# Reading a nanobody interface on the MGS-like domain of carbamoyl phosphate synthase

Two arginines sit side by side on a helix at the edge of this site, offering positive charge and long, flexible side chains to anything that docks there. Around them the surface changes character: greasy residues at the start of the chain, a loop with both polar and nonpolar groups, and a second helix with a small hydrophobic patch. A binder has to satisfy all of these at once.

The target is the MGS-like domain of the carbamoyl phosphate synthase large chain from *Macrococcus caseolyticus*. The binder is a nanobody, a single antibody domain that reaches its target mainly through three loops, CDR1, CDR2 and CDR3. Nothing here has been made or tested in a laboratory: the structures and the binding effects are all computed predictions.

Target sequence: LQVKDHGTVLITVADKDKAEALGLAKRFHEVGYRIMATSGTAKLLKENDIPVVEVSKIGNEFNLLDVIRDGHVQIVINTMTKGKQIERDGFQIRRDSVDNGVPCLTSLDTARALLEVIESMTFNMNQM

Starting nanobody: EVQLVESGGGLVQAGGSLRLSCVASGIIDIDYAMAWYRQPPGNERDWVATIIRNIQLYADSVKGRFTVSRDNAKNTLYLQMNSLEPEDTATYYCWDDFNLIWGQGTLVTVSS

Numbering simply counts along each chain as shown, not by an antibody scheme.

In the starting model, the binder's CDR3 lies against target residues Arg94, Arg95 and Thr106. Its CDR2 covers Pro103, Thr110, Ala113 and Leu114, and Tyr32 in CDR1 rests on Val98. Framework residues Tyr37 and Trp47 add contacts to Ser107 and to Asp109 and Ala113.

Each mutant below is compared with the baseline, the best design so far. The old contacts come first, so there is room to guess before reading on.

## p.Asp97Trp

Asp97 is in CDR3. Its side chain hydrogen-bonds to both the side chain and the backbone of target Thr106. The substitution puts a large aromatic ring in place of a small, charged group.

Predicted binding by the p.Asp97Trp variant trails that of the baseline, so the starting design stays. The model finds no reliable placement for the mutant, so Trp97 has no contacts to describe. A likely reason is that tryptophan is too bulky and cannot replace aspartate's paired hydrogen bonds.

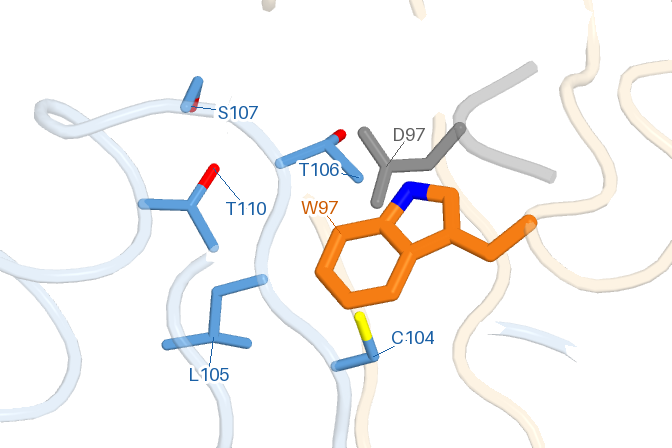
Close-up of p.Asp97Trp near target residues Thr106, Ser107 and Thr110, with the old side chain in gray, the new one in orange and the target's residues in blue. The close-ups each come from a single predicted structure, whose polar contacts are dashed; only those that persist from model to model count as bonds in the text.

## p.Phe98Ala

Next door in CDR3, Phe98 lies over target Arg94 and Arg95, and its backbone hydrogen-bonds to Arg94. Alanine keeps a backbone but removes the ring.

The way I see it, p.Phe98Ala is a predicted loss for binding, and the baseline is unchanged. No trustworthy pose emerges for the mutant. The loss probably reflects the missing aromatic surface, since alanine leaves little to cover the arginines.

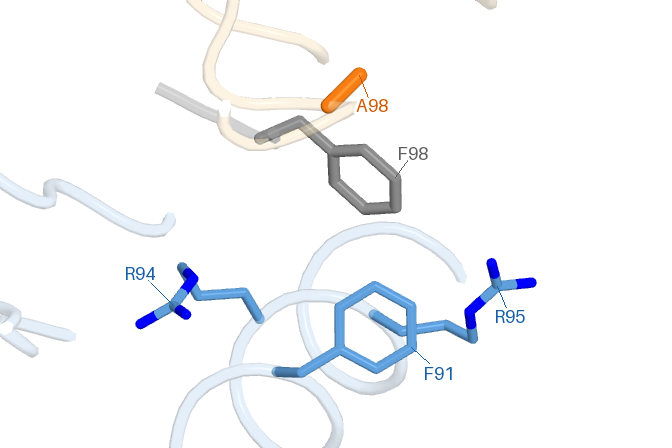
Close-up of p.Phe98Ala beside target residues Phe91, Arg94 and Arg95.

## p.Tyr32Ala

Tyr32, in CDR1, packs against target Val98. The substitution cuts this large aromatic side chain back to a single methyl group.

With p.Tyr32Ala, the predicted hold of the binder on the target tightens by a large margin, and the mutant becomes the new baseline. Ala32 only grazes Val98, so its own contacts do not explain the gain. One clue is that Phe98 now also packs on Phe91 and Val98, as well as the two arginines. Perhaps the smaller residue gives the neighbouring loop room to settle.

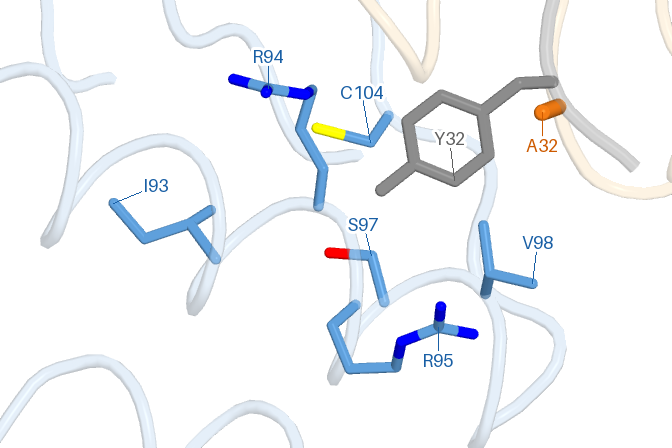
Close-up of p.Tyr32Ala near target residues Arg94, Arg95 and Val98.

## p.Phe98Asn

In the new baseline, Phe98 packs on target Phe91, Arg94, Arg95 and Val98, and keeps its backbone hydrogen bond to Arg94. Asparagine is smaller and polar.

On this prediction, p.Phe98Asn would make binding much weaker, so the Tyr32Ala design remains the baseline. The mutant's position is too uncertain to read contacts from. Asparagine's polar group seems a poor substitute for a broad ring on a surface that includes Phe91 and Val98.

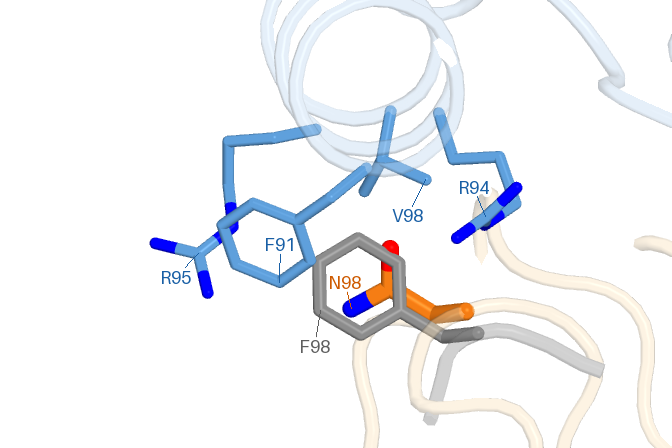
Close-up of p.Phe98Asn with target residues Phe91, Arg94, Arg95 and Val98.

## p.Ile55Leu, p.Asp97Asn and p.Phe98His

This mutant carries three substitutions. Ile55, in CDR2, packs on target Val3. Asp97 holds Thr106 through its hydrogen bonds, and Phe98 covers the Phe91, Arg94, Arg95 and Val98 surface. Leucine is an isomer of isoleucine, asparagine is close to aspartate in size but uncharged, and histidine is a smaller, more polar ring than phenylalanine.

What the triple substitution does, basically, is reduce predicted binding by a wide margin, and it is not carried forward. The model cannot place the mutant with confidence. Two CDR3 anchors change together, which may be the problem, but this mutant cannot show which substitution is responsible.

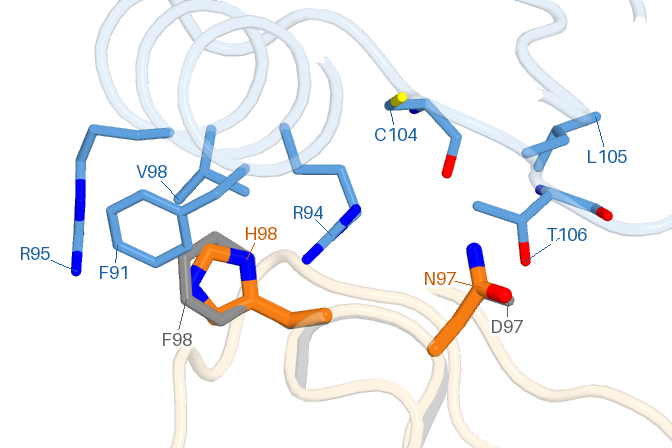
Close-up of p.Asp97Asn and p.Phe98His laid onto the earlier design's pose, near target residues Arg94, Arg95 and Thr106.

## p.Phe98Asp

The same phenylalanine now gives way to aspartate. On paper there is an argument for it: a negative charge would sit close to target Arg94 and Arg95.

Applied to the baseline, p.Phe98Asp strongly disfavors binding in the prediction, and the baseline holds. There is no dependable pose, so no salt bridge can be claimed. The attraction of opposite charges apparently does not make up for the lost ring.

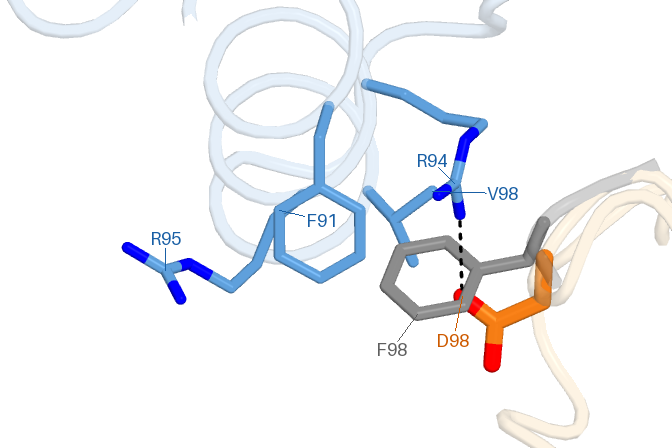
Close-up of p.Phe98Asp facing target residues Phe91, Arg94, Arg95 and Val98.

## p.Thr50Gln

Thr50, in CDR2, both packs on target Thr110 and hydrogen-bonds to it. Glutamine stays polar but is longer and more flexible.

Predicted binding by the p.Thr50Gln variant falls far short of the baseline's, and Thr50 is retained. The modelled complex is not settled enough to show what Gln50 touches. Since polarity is kept, the extra length is the likelier difficulty.

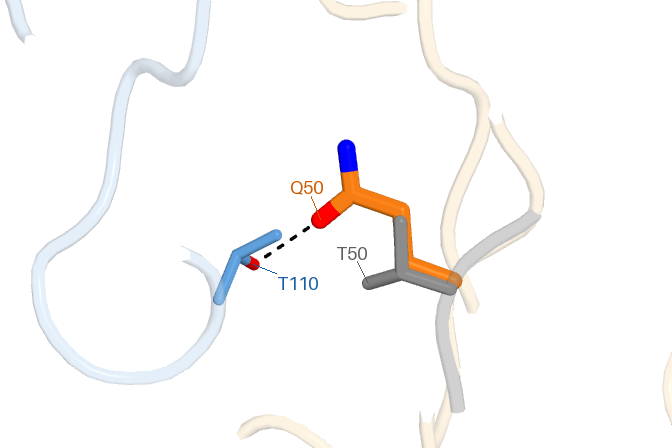
Close-up of p.Thr50Gln beside target residue Thr110.

## p.Ile52Leu, p.Asp97Trp and p.Leu100Ile

Three substitutions arrive together again. Ile52, in CDR2, packs on target Leu1 and Pro103. Asp97 makes its hydrogen bonds to Thr106, and Leu100, in CDR3, packs on Arg94 and Thr106. Two of the changes merely rearrange a greasy side chain, while the third brings back tryptophan at position 97.

The way I see it, this combination is a large predicted loss for binding, and the baseline does not move. Its contacts cannot be read from so uncertain a model. Tryptophan also did poorly alone in the starting design, so it is a plausible contributor, but the shares of the other two remain unknown.

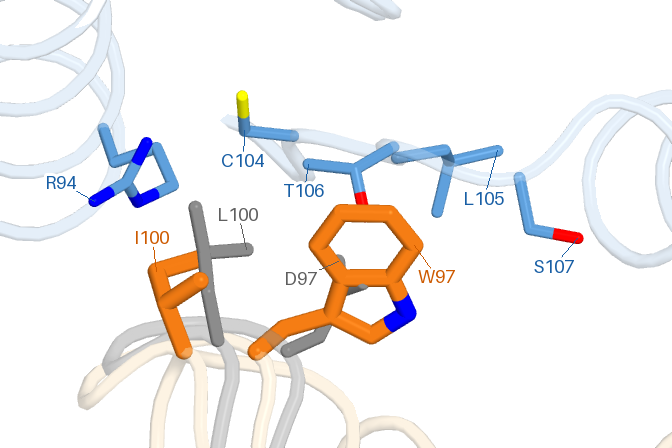
Close-up of p.Asp97Trp and p.Leu100Ile laid onto the earlier design's pose, near target residues Arg94, Thr106 and Ser107.

## p.Arg53Leu, p.Leu57Asp and p.Phe98Asp

Arg53, in CDR2, packs on target Leu1. Leu57, also in CDR2, packs on Ala113 and Leu114, and Phe98 covers the arginine helix. The mutant loses a positive charge and gains two negative ones.

With these three substitutions, the predicted hold of the binder on the target loosens, and the baseline is kept. The binder moves to a different part of the target. There, Leu53 packs on Met36 and His72. Asp57 forms a salt bridge with Lys46 but sits close to the like-charged Glu54, and Asp98 pairs with Arg34. The new charges probably suit this other surface better than the original one, though the separate effects cannot be untangled.

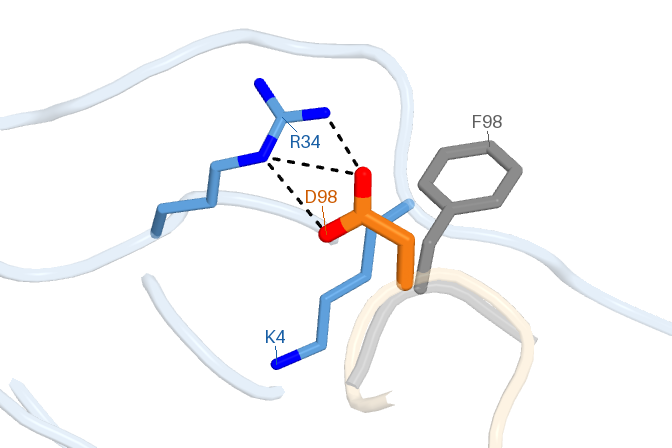
Close-up of p.Phe98Asp in the new pose, with the old binder laid onto it and target residues Lys4 and Arg34 shown.

## p.Asp97Tyr

Asp97 is still hydrogen-bonded to the side chain and backbone of target Thr106. Tyrosine is large and aromatic like tryptophan, but carries a hydroxyl group.

On this prediction, p.Asp97Tyr would make binding much weaker, and aspartate stays in the baseline. The mutant has no well-defined pose. A hydroxyl at the end of a big ring seems unable to do the work of a compact, charged group.

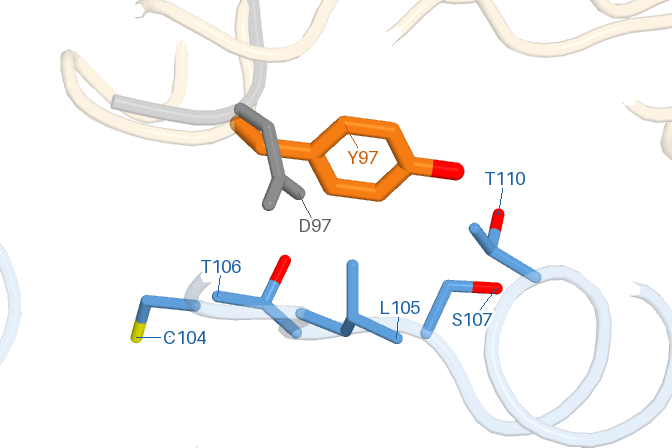
Close-up of p.Asp97Tyr laid onto the earlier design's pose, near target residues Thr106, Ser107 and Thr110.

## p.Leu57Thr

Leu57 packs on target Ala113 and Leu114, the hydrophobic patch of the second helix. Threonine is shorter and brings a hydroxyl group.

What p.Leu57Thr does, basically, is cut predicted binding sharply, so the baseline keeps its leucine. The model offers no firm view of Thr57's surroundings. The simplest inference is that a smaller, more polar side chain gives this greasy patch too little cover.

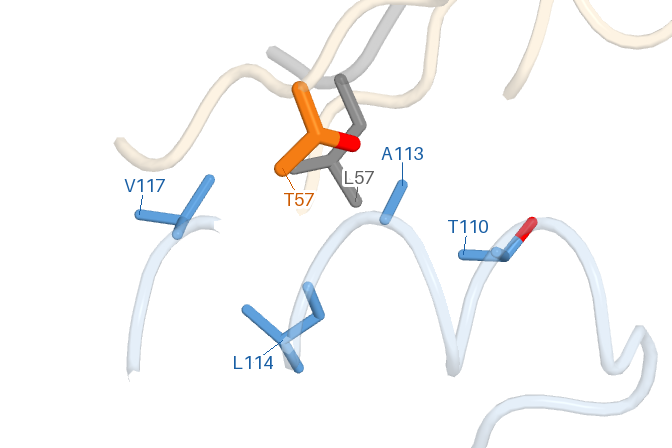
Close-up of p.Leu57Thr near target residues Ala113, Leu114 and Val117.

## p.Thr50Ile

At position 50, the threonine that packs on and hydrogen-bonds to target Thr110 is replaced by isoleucine. This side chain is also branched, but it is wholly nonpolar and somewhat larger.

Applied to the baseline, p.Thr50Ile is strongly disfavored for binding in the prediction, and it is dropped. No clear pose is available. Isoleucine cannot make the side-chain hydrogen bond, which fits the loss. Together with the glutamine result, this suggests that the position needs a side chain both compact and polar.

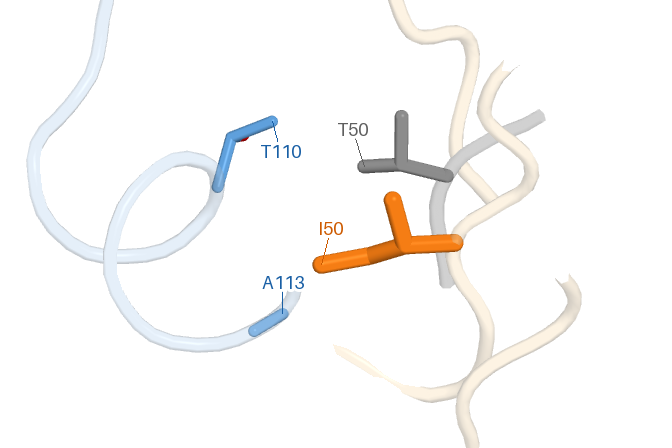
Close-up of p.Thr50Ile with target residues Thr110 and Ala113.

## p.Ile55Leu

Ile55 packs on target Val3 from CDR2. Leucine has the same atoms in a different branching pattern, here tested without any other change.

Predicted binding by the p.Ile55Leu variant surpasses that of the baseline, and the mutant becomes the new one. Leu55 packs on Leu1 instead of Val3. The different shape may suit the start of the target chain better, though one exchanged contact is thin evidence. The result also implies that the earlier triple mutant containing this substitution was held back by its changes at positions 97 and 98, singly or together.

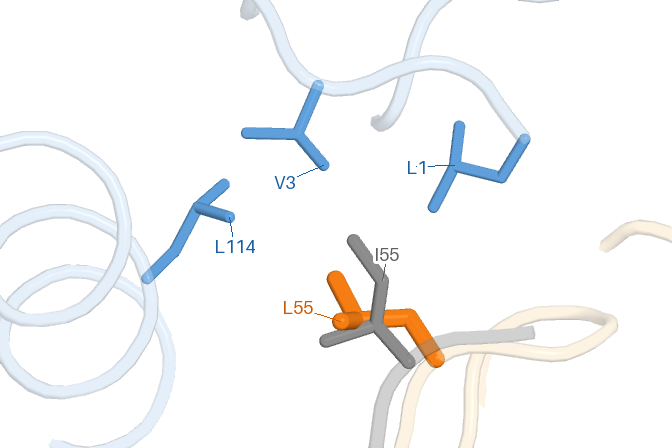
Close-up of p.Ile55Leu near target residues Leu1, Val3 and Leu114.

## p.Asp31Gly, p.Ile52Leu and p.Gln56Pro

Asp31, in CDR1, only brushes target Val98. Ile52 now packs on Leu1, and Gln56, in CDR2, has no lasting contact with the target. The substitutions remove a charged side chain, reshape a greasy one and introduce a rigid proline.

The way I see it, this trio is a predicted gain for binding, and all three changes enter the baseline. Leu52 packs on Leu1, Pro103 and Leu105, while positions 31 and 56 touch the target no more than before. The wider nonpolar contact is a reasonable explanation, but the glycine and proline could also matter through the shape of their loops.

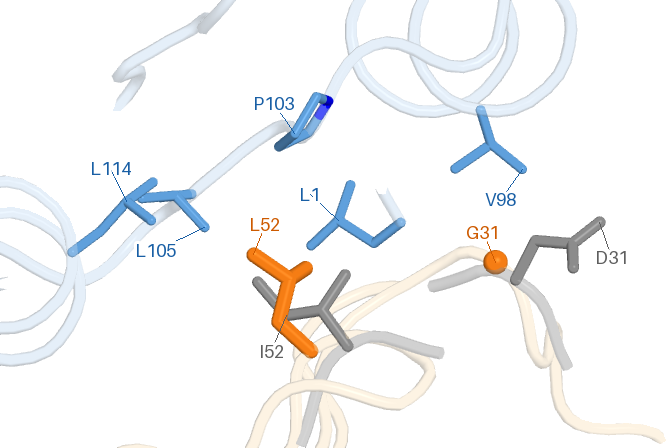
Close-up of p.Ile52Leu and p.Asp31Gly near target residues Leu1, Val98, Pro103 and Leu105.

## p.Leu52Ala

Leu52 now spans target Leu1, Pro103 and Leu105. Alanine is still nonpolar, but much smaller.

With p.Leu52Ala, the predicted hold of the binder on the target loosens, so Leu52 stays. Ala52 keeps only a marginal touch on Leu1. Leu55 gains packing on Val3, but that does not appear to compensate for the lost hydrophobic surface.

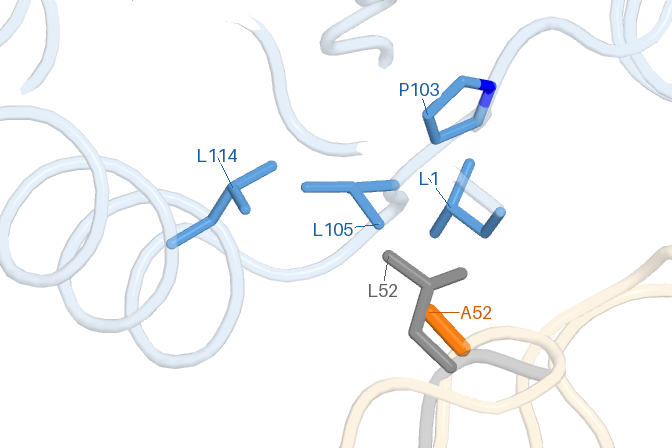
Close-up of p.Leu52Ala with target residues Leu1, Pro103 and Leu105.

## p.Thr50His, p.Arg53Trp and p.Asn54Ile

All three substitutions fall in CDR2. Thr50 packs on and hydrogen-bonds to target Thr110, Arg53 packs on Leu1, and the side chain of Asn54 hydrogen-bonds to the backbone of Leu1. The replacements are two larger rings and a nonpolar side chain.

On this prediction, the triple substitution would make binding much weaker, and the baseline is untouched. The model does not commit to a pose. Losing Thr50 may be enough, given the earlier single mutants, but Ile54 also gives up a side-chain hydrogen bond, and the effects cannot be separated.

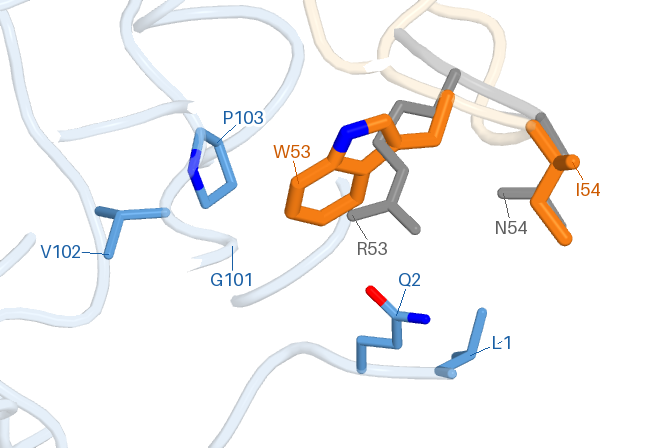
Close-up of p.Arg53Trp and p.Asn54Ile near target residues Leu1, Gly101 and Pro103.

## p.Asp29Glu, p.Leu57Val and p.Phe98Ser

Asp29, in CDR1, forms a salt bridge with target Arg95. Leu57 covers Ala113 and Leu114, and Phe98 packs across Phe91, Arg94, Arg95 and Val98. Glutamate keeps the charge on a longer arm, valine is a shorter greasy residue, and serine is small and polar.

What this combination does, basically, is greatly reduce predicted binding, and the baseline survives. Its pose is too poorly defined to interpret. Loss of the ring at position 98 is a likely contributor, in line with the single mutants there, while the glutamate and valine cannot be judged from this result.

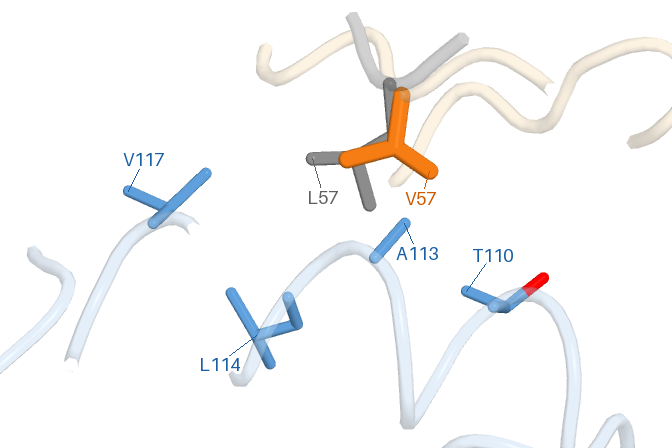
Close-up of p.Leu57Val near target residues Ala113, Leu114 and Val117.

## p.Asp29Thr, p.Leu52Pro and p.Leu57Tyr

Here Asp29 gives up the charge that pairs with target Arg95. Leu52 leaves its contacts with Leu1, Pro103 and Leu105 to a rigid proline, and Leu57, on Ala113 and Leu114, becomes a bulky tyrosine.

Applied to the baseline, the three substitutions together strongly disfavor binding in the prediction, and none is kept. No pose can be relied on. Three separate contact areas are disturbed at once, which fits a large loss without showing where most of it arises.

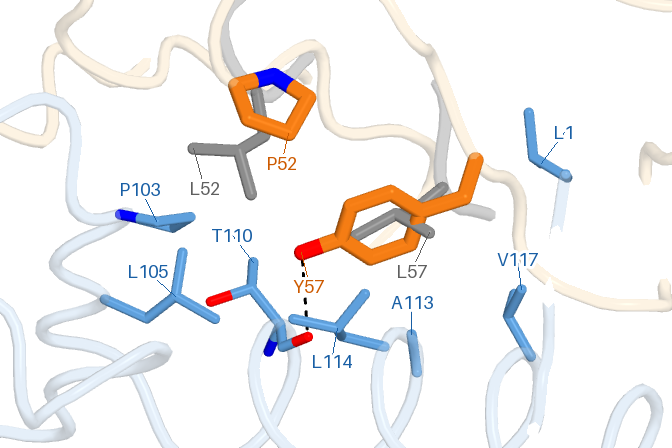
Close-up of p.Leu57Tyr and p.Leu52Pro near target residues Leu1, Pro103, Ala113 and Leu114.

## p.Leu57Pro

Leu57 still packs on target Ala113 and Leu114. Proline is nonpolar too, but it is smaller and its ring restrains the backbone.

Predicted binding by the p.Leu57Pro variant trails far behind that of the baseline, which keeps Leu57. The mutant's contacts remain unresolved. Being nonpolar is evidently not sufficient here: proline's reduced reach, its rigidity, or both may be at fault.

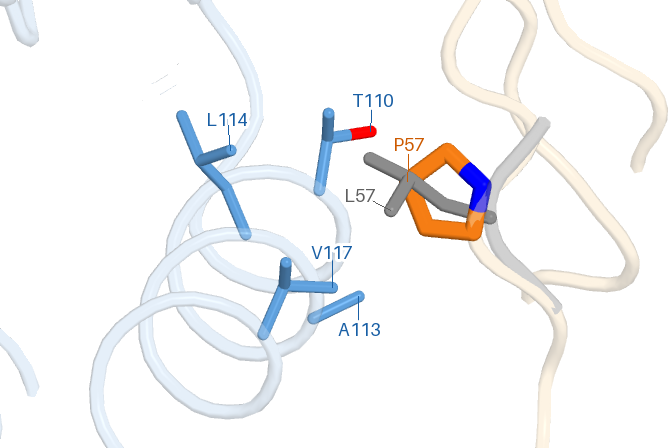
Close-up of p.Leu57Pro laid onto the earlier design's pose, near target residues Ala113, Leu114 and Val117.

## The design that comes out on top

The best design overall is the baseline set by p.Asp31Gly, p.Ile52Leu and p.Gln56Pro, which also carries p.Tyr32Ala and p.Ile55Leu. Its predicted binding is far better than that of the starting nanobody, and its modelled interface is confident.

Final nanobody: EVQLVESGGGLVQAGGSLRLSCVASGIIDIGAAMAWYRQPPGNERDWVATILRNLPLYADSVKGRFTVSRDNAKNTLYLQMNSLEPEDTATYYCWDDFNLIWGQGTLVTVSS

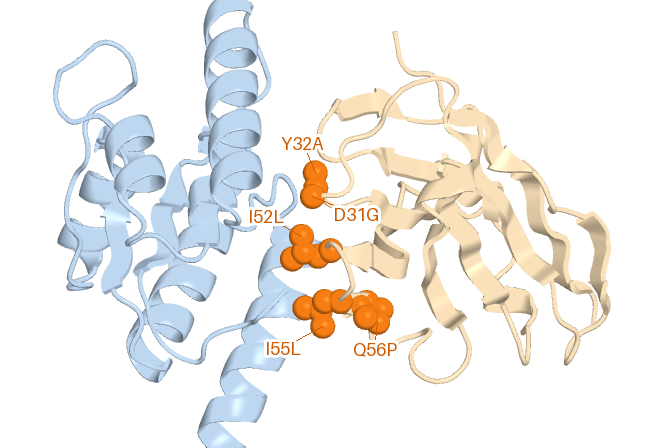
The whole final complex, with the target in pale blue, the binder in pale orange and the side chains that differ from the start as orange spheres.

## What this target wants from a binder

The predictions favor a large aromatic residue at binder position 98, lying across target Phe91, Arg94, Arg95 and Val98. Alanine, asparagine and aspartate each fail there alone, so neither a small side chain nor an opposite charge is a good replacement for phenylalanine.

At position 97, they favor a compact, charged aspartate that hydrogen-bonds to target Thr106. Large aromatic residues are best avoided. Asparagine remains unsettled, because it was tried only alongside other changes.

Position 50 favors threonine, small enough to pack on target Thr110 and polar enough to hydrogen-bond to it. Position 57 favors leucine against Ala113 and Leu114. Threonine and proline do badly there, while valine, tyrosine and aspartate were seen only in combinations.

Around target Leu1, Pro103 and Leu105, leucines at positions 52 and 55 look well suited. Trimming Leu52 to alanine costs predicted binding, although the benefit of changing isoleucine to leucine at 52 was never isolated from its two companions. Position 32, by contrast, favors a small alanine over tyrosine: filling every gap with a big side chain is not always an improvement.

Some contacts deserve care without having had a clean test. Asp29 pairs with target Arg95, and Asn54 hydrogen-bonds to the backbone of Leu1, so keeping both is the cautious choice. Asp60 sits near the like-charged Glu116, a possible weak spot that none of these mutants addresses.